Researcher: What is the target, and what is the site like?

Modeller: It is a winged helix-turn-helix transcriptional regulator from Myxococcota, possibly just one domain of the protein. The site is mostly helical, with some loop residues, and mixes charged and nonpolar side chains. All structures and outcomes here are computed, so every statement about binding is a prediction from a modelled interface and not a measurement.

Researcher: The target sequence is: MSDAKRQRAAADIAALLDTPLLRALAEPARLEVLKVLLVHGRGDVASIAEHLPQDRSVVSRHLQTLEDAGVVRSTREGRHRLYEIEGDFLVERFDFLAARMRQLSSICCPPVTDTKKKRA

The binder is a nanobody, which starts as: QVQLQESGGGLVQAGGSLRLSCAASEHDFDLYGVGWFRQAPGKEREFVAAISPKGSVTYYADSVKGRFTISRDNAKRTQYLQMSSLKPEDTAVYYCAANLIGGNITREENYDYWGQGTQVTVSS

Predicted structure:
């Protein structure tokens, strides 16, 4: 595998890693919001916040960040905005990322070349 | 670089149907989320529909839900918007767009590549 191919693959995977999706998932407090949605199903800000120590304004901000990143979606039902996890979308994105990382792994780690051995 | 070309626009009577196509130049089309946006004269461009890279998830604006269907054929590097029960307010220039990197594919700012647009006119 040529060095140019490895450089292109590395650039591709780096661009995929620096995404709103992964940044949204990198904060523990935001993951607690996701846990509520996993356990209790879709809900509005009030119902989600009932399970969390953060106040409603913090939970709402986390949900907006998650929605902007594609991790959750919201639908309006009457006067309520209900949030739910974008499970199938997330699976597609993580499957894609895993496939691209396998490509990098298959070209990873050029054979160890003997550097010049020194004799004093 | 992805190059996108819309086709299938035209004049149709209210209640009619039309299918828009968007052909992509890139062999890696199955890496892209793809979407349709529209802009009526004097209005901001708005989201219409989007479909995930493998096609497992679709999204629709409320104004078109139940009437429009987005689909994709990755082997042909083409996505489609089937429009039914068309109304005069659907009159707009329709743009196809592609998103390589994640994020919410219903958001215009997450799209890196855009077609030139195709006019759809729905007469009363």
């Amino acid at each position: 595998m040529s060095d140019a191919k490895r450089q292109r693959a590395a650039a591709d995977i780096a661009a995929l890693l620096d995404t709103p999706l992964l940044r949204a998932l990198a904060e523990p407090a935001r993951l607690e919001v996701l846990k509520v949605l996993l356990v209790h199903g879709r809900g509005d800000v009030a119902s989600i916040a009932e399970h969390l120590p953060q106040d409603r304004s913090v939970v709402s901000r986390h949900l907006q960040t998650l929605e902007d990143a594609g991790v959750v979606r919201s639908t309006r039902e009457g006067r309520h905005r209900l949030y739910e996890i974008e499970g199938d979308f997330l699976v597609e994105r993580f499957d894609f990322l895993a496939a691209r990382m396998r490509q990098l792994s298959s070209i990873c780690c050029p054979p160890v070349t003997d550097t010049k051995k020194k004799r004093a | 670089q992805v190059q996108l070309q819309e086709s299938g626009g035209g004049l149709v009577q209210a209640g009619g149907s039309l299918r828009l196509s968007c052909a992509a130049s890139e062999h890696d089309f199955d890496l892209y989320g793809v979407g349709w946006f529209r802009q009526a004269p004097g209005k901001e461009r708005e989201f219409v529909a989007a479909i995930s890279p493998k096609g497992s998830v679709t999204y629709y604006a409320d104004s078109v839900k139940g009437r429009f269907t987005i689909s994709r054929d990755n082997a042909k590097r083409t996505q489609y918007l089937q429009m039914s029960s068309l109304k005069p307010e659907d009159t707009a220039v329709y743009y196809c767009a592609a998103n390589l990197i994640g994020g919410n594919i219903t958001r215009e700012e997450n799209y890196d590549y855009w077609g030139q647009g195709t006019q759809v006119t729905v007469s009363s």

Numbering runs sequentially along each chain and follows no antibody scheme. What does P53->K/K54->R do in the binder's CDR2?

Modeller: The starting design has no reliable placement on the target, so neither old residue has known contacts. Predicted binding is weaker with the pair. The variant cannot be placed with confidence either, leaving no contacts to explain the drop. The start remains the best design so far.

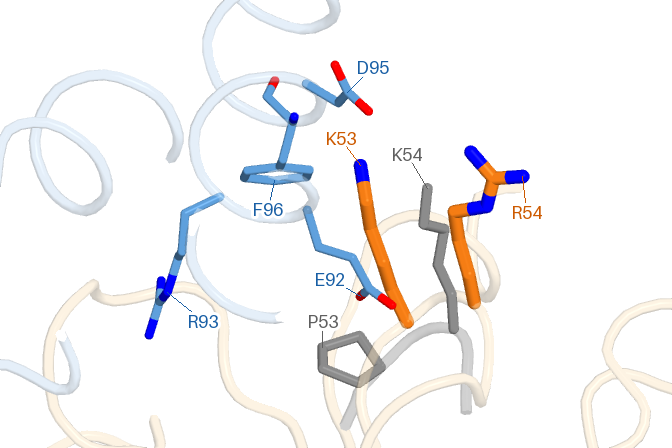
Binder mutations P53->K/K54->R near target E92, R93, D95 and F96, with old side chains gray, new ones orange and target residues blue. The close-ups each come from a single predicted structure, whose polar contacts are dashed; some don't hold up in repeat predictions, and the text doesn't count them.

Researcher: What about P53->V alone, trading that unplaced proline for a small branched side chain?

Modeller: This design is inferior by the score and is set aside. Valine frees the backbone from proline's ring, but the binding mode stays uncertain, so no structural reason can be given.

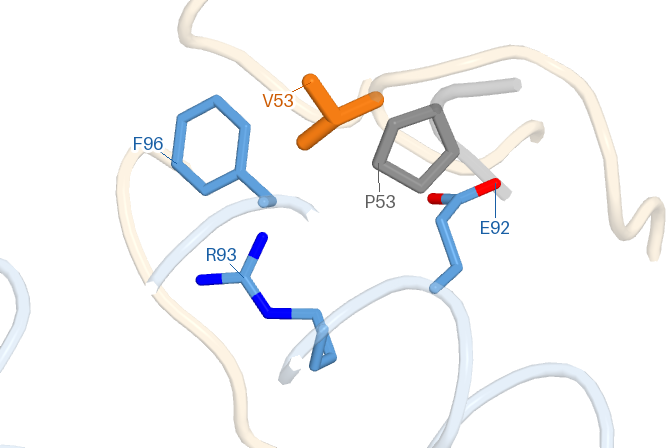
Binder mutation P53->V, with target E92, R93 and F96.

Researcher: How does G55->V/L100->K fare, with one mutation in CDR2 and the other in CDR3?

Modeller: Neither G55 nor L100 has an established partner. Together the mutations are predicted to be deleterious, and are dropped. One stiffens a loop and the other puts a charge in place of a nonpolar group, but without a dependable pose I cannot say which matters.

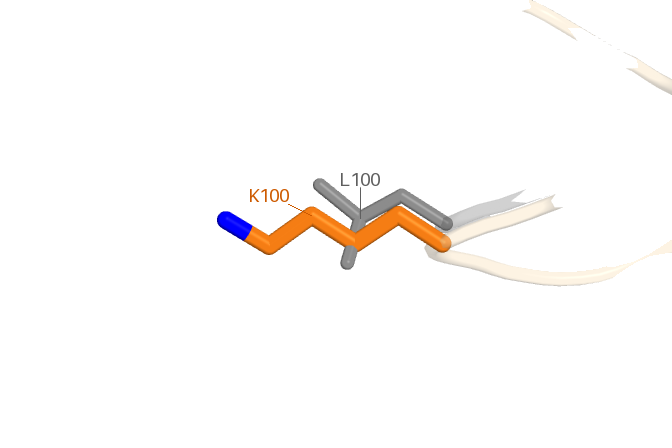
Binder mutation L100->K, with no target residue near enough to be drawn.

Researcher: And G55->Y/V57->N, both in CDR2?

Modeller: Again the old residues have no trustworthy contacts. Predicted binding is weaker, so the start still stands. An aromatic ring at 55 and a polar amide at 57 leave the nanobody without a settled position, and the contacts offer no explanation.

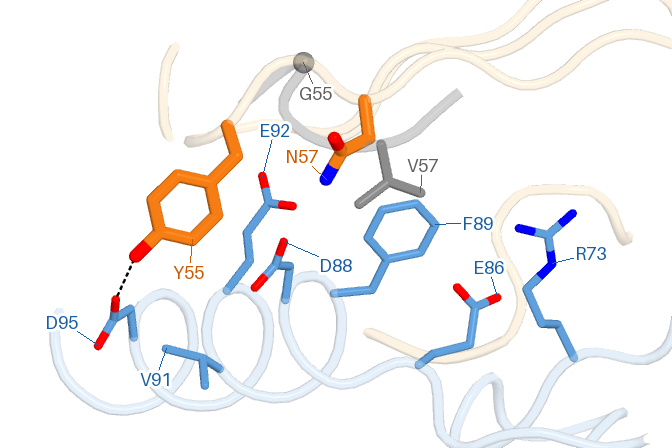
Binder mutations G55->Y/V57->N, with target residues including E86, D88, F89 and E92.

Researcher: What happens with K54->L in CDR2 and I101->H in CDR3?

Modeller: K54 and I101 likewise have no defined partners. The design K54->L/I101->H is superior by the score and becomes the best design so far. It also has a credible pose. Binder L54 packs against target E92 and F96, and its backbone hydrogen-bonds to E92, while binder H101 only grazes target T19 and P20. Leucine plausibly suits the face of F96 better than lysine does, though the two mutations arrive together and cannot be credited separately.

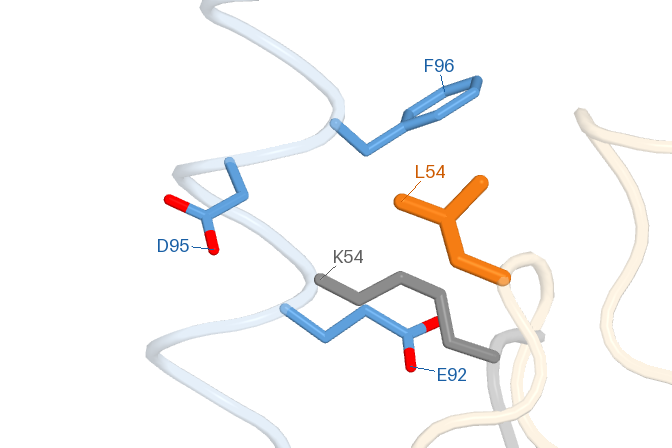
Binder mutation K54->L, with target E92, D95 and F96.

Researcher: What does P53->V do on this background?

Modeller: Binder P53 now lies in faint contact with target E92 and R93. The mutation is predicted to be beneficial and is carried forward. V53 packs against target F96 and makes a backbone hydrogen bond to E92, likely because valine has the backbone NH that proline lacks. Elsewhere, binder L31 gains packing with target R100, L54 with target D95, and the H101 backbone bonds to target T19. The same mutation scores poorly in the starting design, which suggests that its value depends on the neighbouring residues and on the loop already being docked.

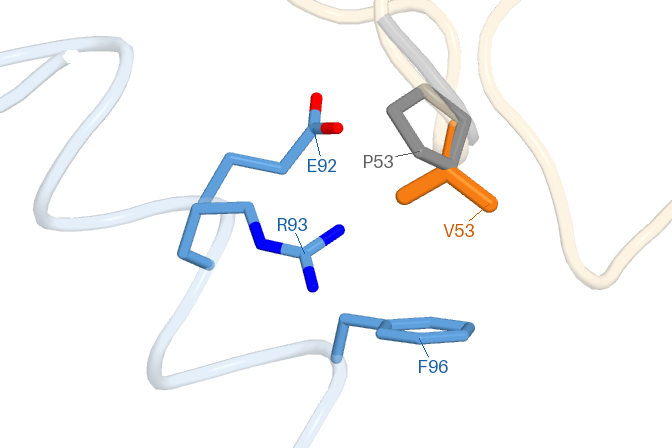
Binder mutation P53->V, shown beside target E92, R93 and F96.

Researcher: What about L54->V?

Modeller: Binder L54 rests against target E92, D95 and F96, with its backbone bonded to E92. With valine, predicted binding is weaker, so leucine stays. V54 retains both the bond and the packing with E92 but loses D95 and F96. Being a carbon shorter, valine probably cannot reach across this patch.

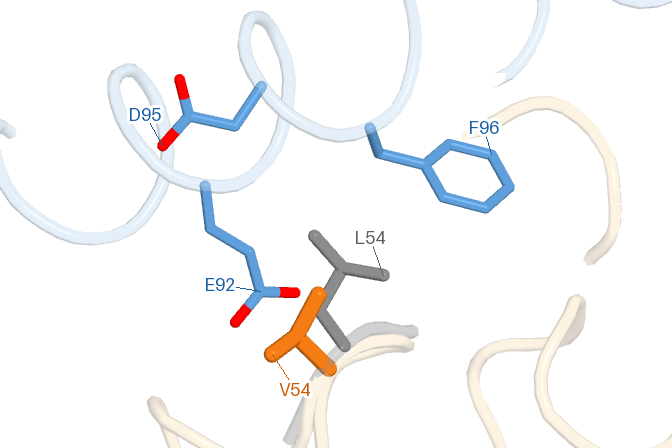
Binder mutation L54->V, with target E92, D95 and F96.

Researcher: How does G102->W turn out in CDR3?

Modeller: Binder G102 just brushes target T19 and R93. The tryptophan design is inferior by the score and is not kept. W102 does pack against T19, but the backbone hydrogen bond from neighbouring H101 to T19 disappears. The bulky ring may shift the loop, giving up a well-placed bond for less useful packing.

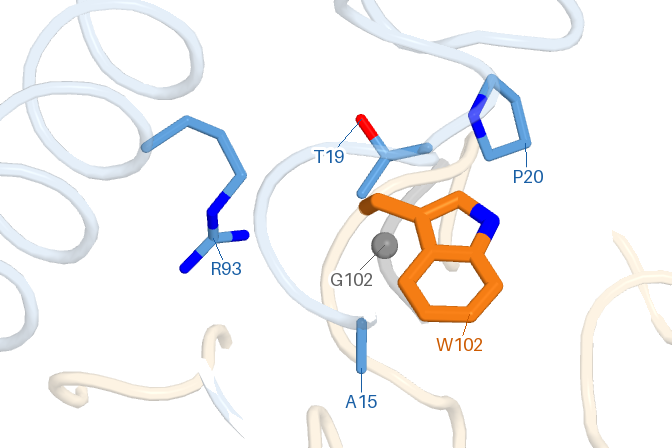
Binder mutation G102->W, with target A15, T19, P20 and R93.

Researcher: And S56->R in CDR2?

Modeller: Binder S56 hydrogen-bonds to target E92 through both backbone and side chain. Predicted binding is stronger with arginine, making this the best design so far. R56 keeps the backbone bond, lies against E92 and forms a salt bridge with target D95. The serine's side-chain bond is gone, as is the packing of binder L54 on D95, but a long, positive side chain appears to suit this acidic stretch well enough to outweigh that.

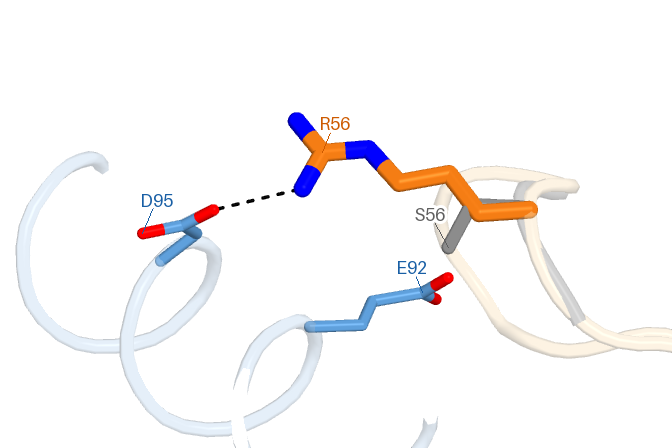
Binder mutation S56->R, with target E92 and D95.

Researcher: What does an arginine do two places earlier, with L54->R?

Modeller: Here binder L54 packs against target E92 and F96 and keeps its backbone bond to E92. The mutation is predicted to be strongly deleterious, and is discarded. R54 holds on to E92 but loses F96 and gains no salt bridge, and the bond from binder H101 to target T19 also goes. Valine and arginine both give up F96, so position 54 seems to need nonpolar contact with that ring, despite the acids nearby.

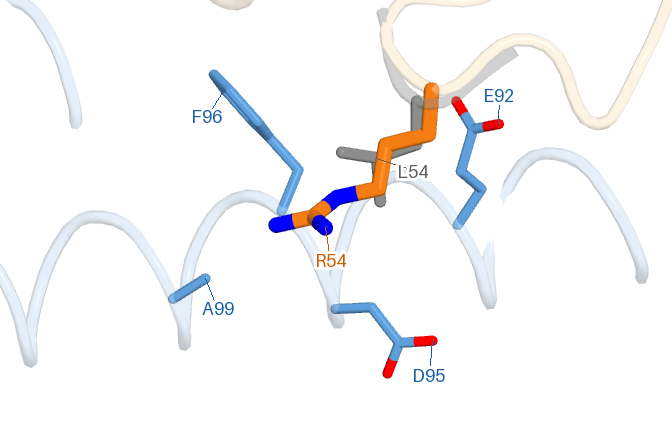
Binder mutation L54->R, with target E92, D95, F96 and A99.

Researcher: In CDR1, what is the effect of L31->F?

Modeller: Binder L31 sits against target F96 and R100. The change is predicted to be neutral, so the best design so far keeps leucine. F31 touches the same residues, and its larger ring apparently adds little.

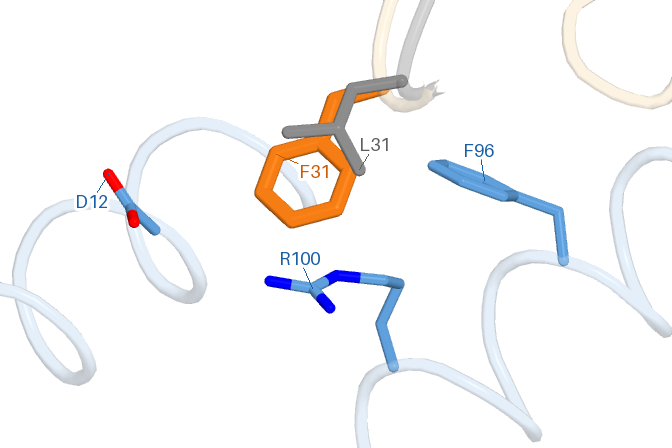
Binder mutation L31->F, with target D12, F96 and R100.

Researcher: What about L31->Y/G55->A?

Modeller: L31 has those same contacts, and binder G55 is only just within reach of target E92. Predicted binding is about the same, and neither mutation is adopted. Y31 packs against R100 but no longer F96, while A55 remains marginal to E92. Position 31 looks tolerant of different large side chains, although opposing effects could cancel within this pair.

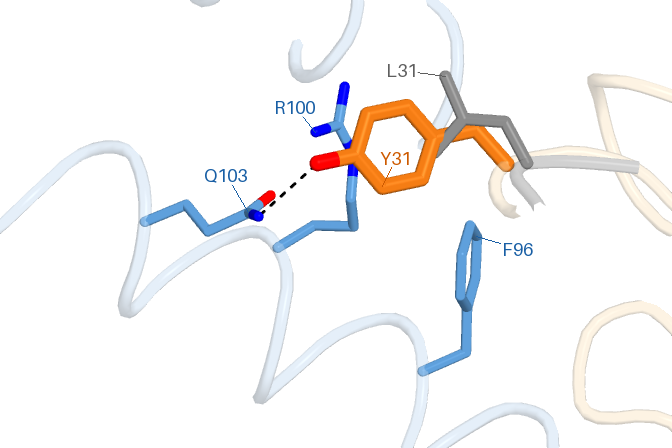
Binder mutation L31->Y, with target F96, R100 and Q103.

Researcher: How does R56->K/Y59->D fare in CDR2?

Modeller: Binder R56 bonds to and packs against target E92, and pairs with D95. Binder Y59 hydrogen-bonds to target E86 and packs against E86 and F89. The design is far inferior by the score and is rejected. It has no reliable pose at all. Lysine preserves the charge at 56, whereas aspartate removes a ring and would put negative charge near E86. That makes Y59->D the likelier cause, but neither mutation is tested alone.

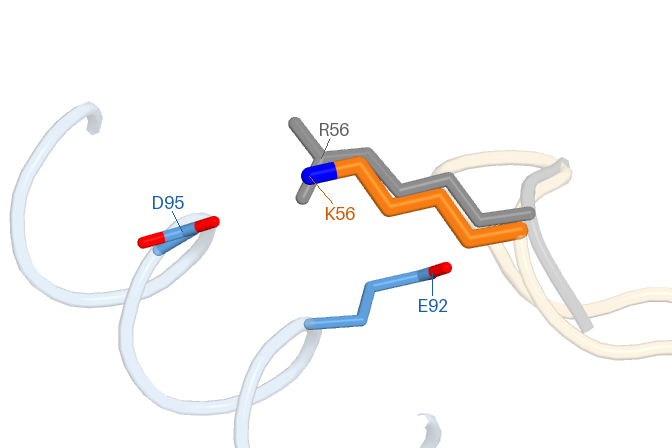
Binder mutation R56->K, laid onto the earlier design's pose, with target E92 and D95.

Researcher: What happens with S52->G in CDR2 and L100->F in CDR3?

Modeller: Binder S52 packs against target F89 and hydrogen-bonds to E92, while binder L100 makes no consistent contact. S52->G/L100->F is predicted to be beneficial and gives the best design so far. G52 has only a slight contact with E92, but F100 packs against target A15 and L16. In addition, binder D28 forms a salt bridge with target R8, L54 regains D95, and the G55 backbone bonds to E92. The phenyl ring may reach a nonpolar patch that leucine misses, and glycine may let CDR2 settle around E92. Their separate shares are unknown.

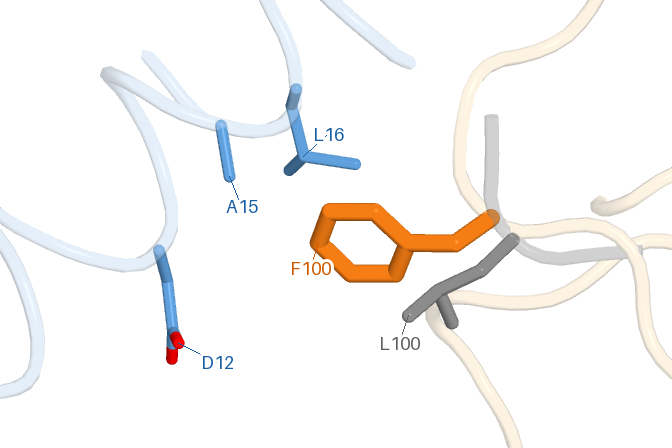
Binder mutation L100->F, with target D12, A15 and L16.

Researcher: What about the charge reversal E109->R in CDR3?

Modeller: Binder E109 has no lasting contact with the target. Predicted binding is essentially unchanged, so glutamate stays. R109 forms a salt bridge with target D68, but the one between binder D28 and target R8 is lost. The gain and the loss may simply offset each other.

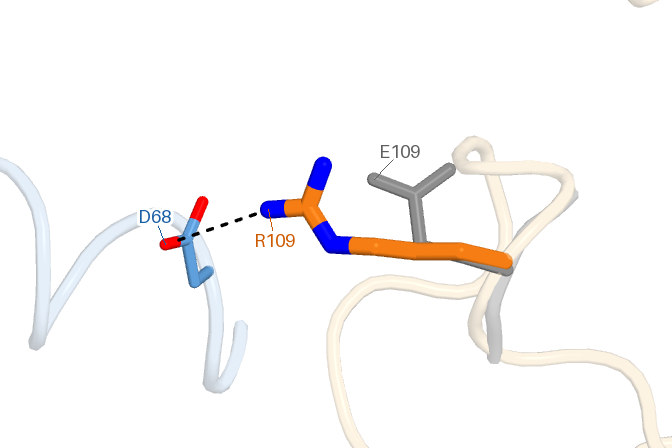
Binder mutation E109->R, with target D68.

Researcher: And R56->G in CDR2 with G103->L in CDR3?

Modeller: Binder R56 packs against target E92 and D95, with a backbone bond to the first and a salt bridge to the second. Binder G103 lightly touches target T19, P20, D68, A69, G70 and F89. With R56->G/G103->L, predicted binding is much weaker, and the pair is dropped. The nanobody no longer has a dependable placement. Glycine removes the salt bridge, and leucine probably crowds a closely surrounded spot, so either or both could be responsible.

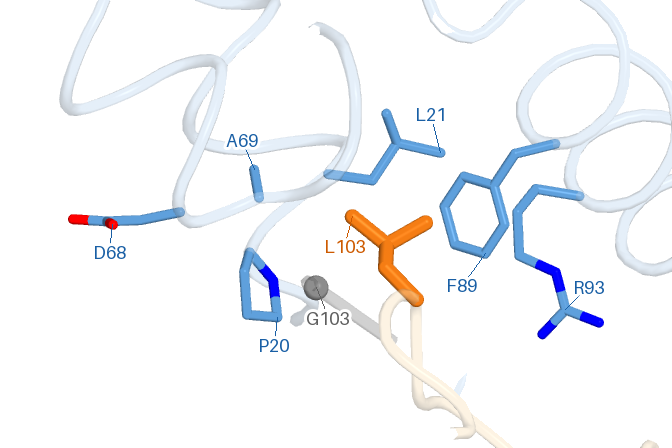
Binder mutation G103->L, with target P20, L21, D68, A69, F89 and R93.

Researcher: Which design is best overall?

Modeller: It carries S52->G/P53->V/K54->L/S56->R/L100->F/I101->H. It is far superior to the start by the score, and its predicted interface is moderately confident. Its sequence is: QVQLQESGGGLVQAGGSLRLSCAASEHDFDLYGVGWFRQAPGKEREFVAAIGVLGRVTYYADSVKGRFTISRDNAKRTQYLQMSSLKPEDTAVYYCAANFHGGNITREENYDYWGQGTQVTVSS

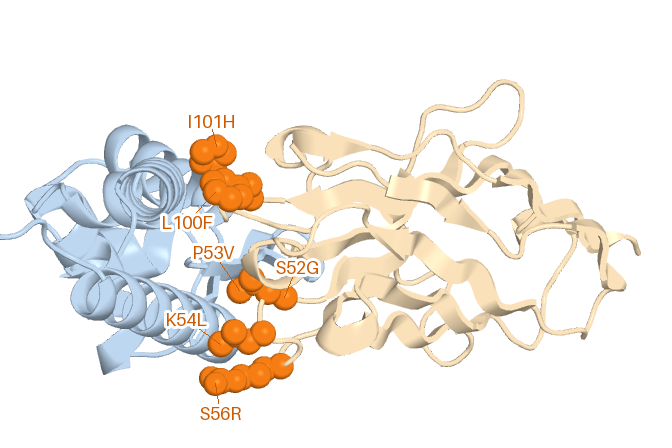
The whole final complex, with the target pale blue, the binder pale orange and side chains that differ from the start as orange spheres.

Researcher: What does this target want from a binder?

Modeller: The predictions favor a CDR2 whose backbone, from 53 to 57, hydrogen-bonds to target E92. Around that anchor they favor valine at 53 and leucine at 54 against target F96, and arginine at 56 paired with target D95. Binder V57 and Y59 cover target F89, with Y59 also bonding to E86.

In CDR3, the favored design sets an aromatic ring at 100 against target A15 and L16, and H101 bonds to target A15, D18 and T19, though both arrive with other mutations. Binder N104 and R107 engage target E67 and D68, and I105 packs against F89, all untested by mutation. In CDR1, H27 and D28 meet target R8, although D28 also lies near the like-charged D12, and position 31 accepts leucine or an aromatic against target R100.

The predictions argue against a shorter or positively charged side chain at 54 and a bulky ring at 102. On the less certain evidence of paired mutations, they also discourage an acid at 59, bulk at 103 and giving up the arginine at 56.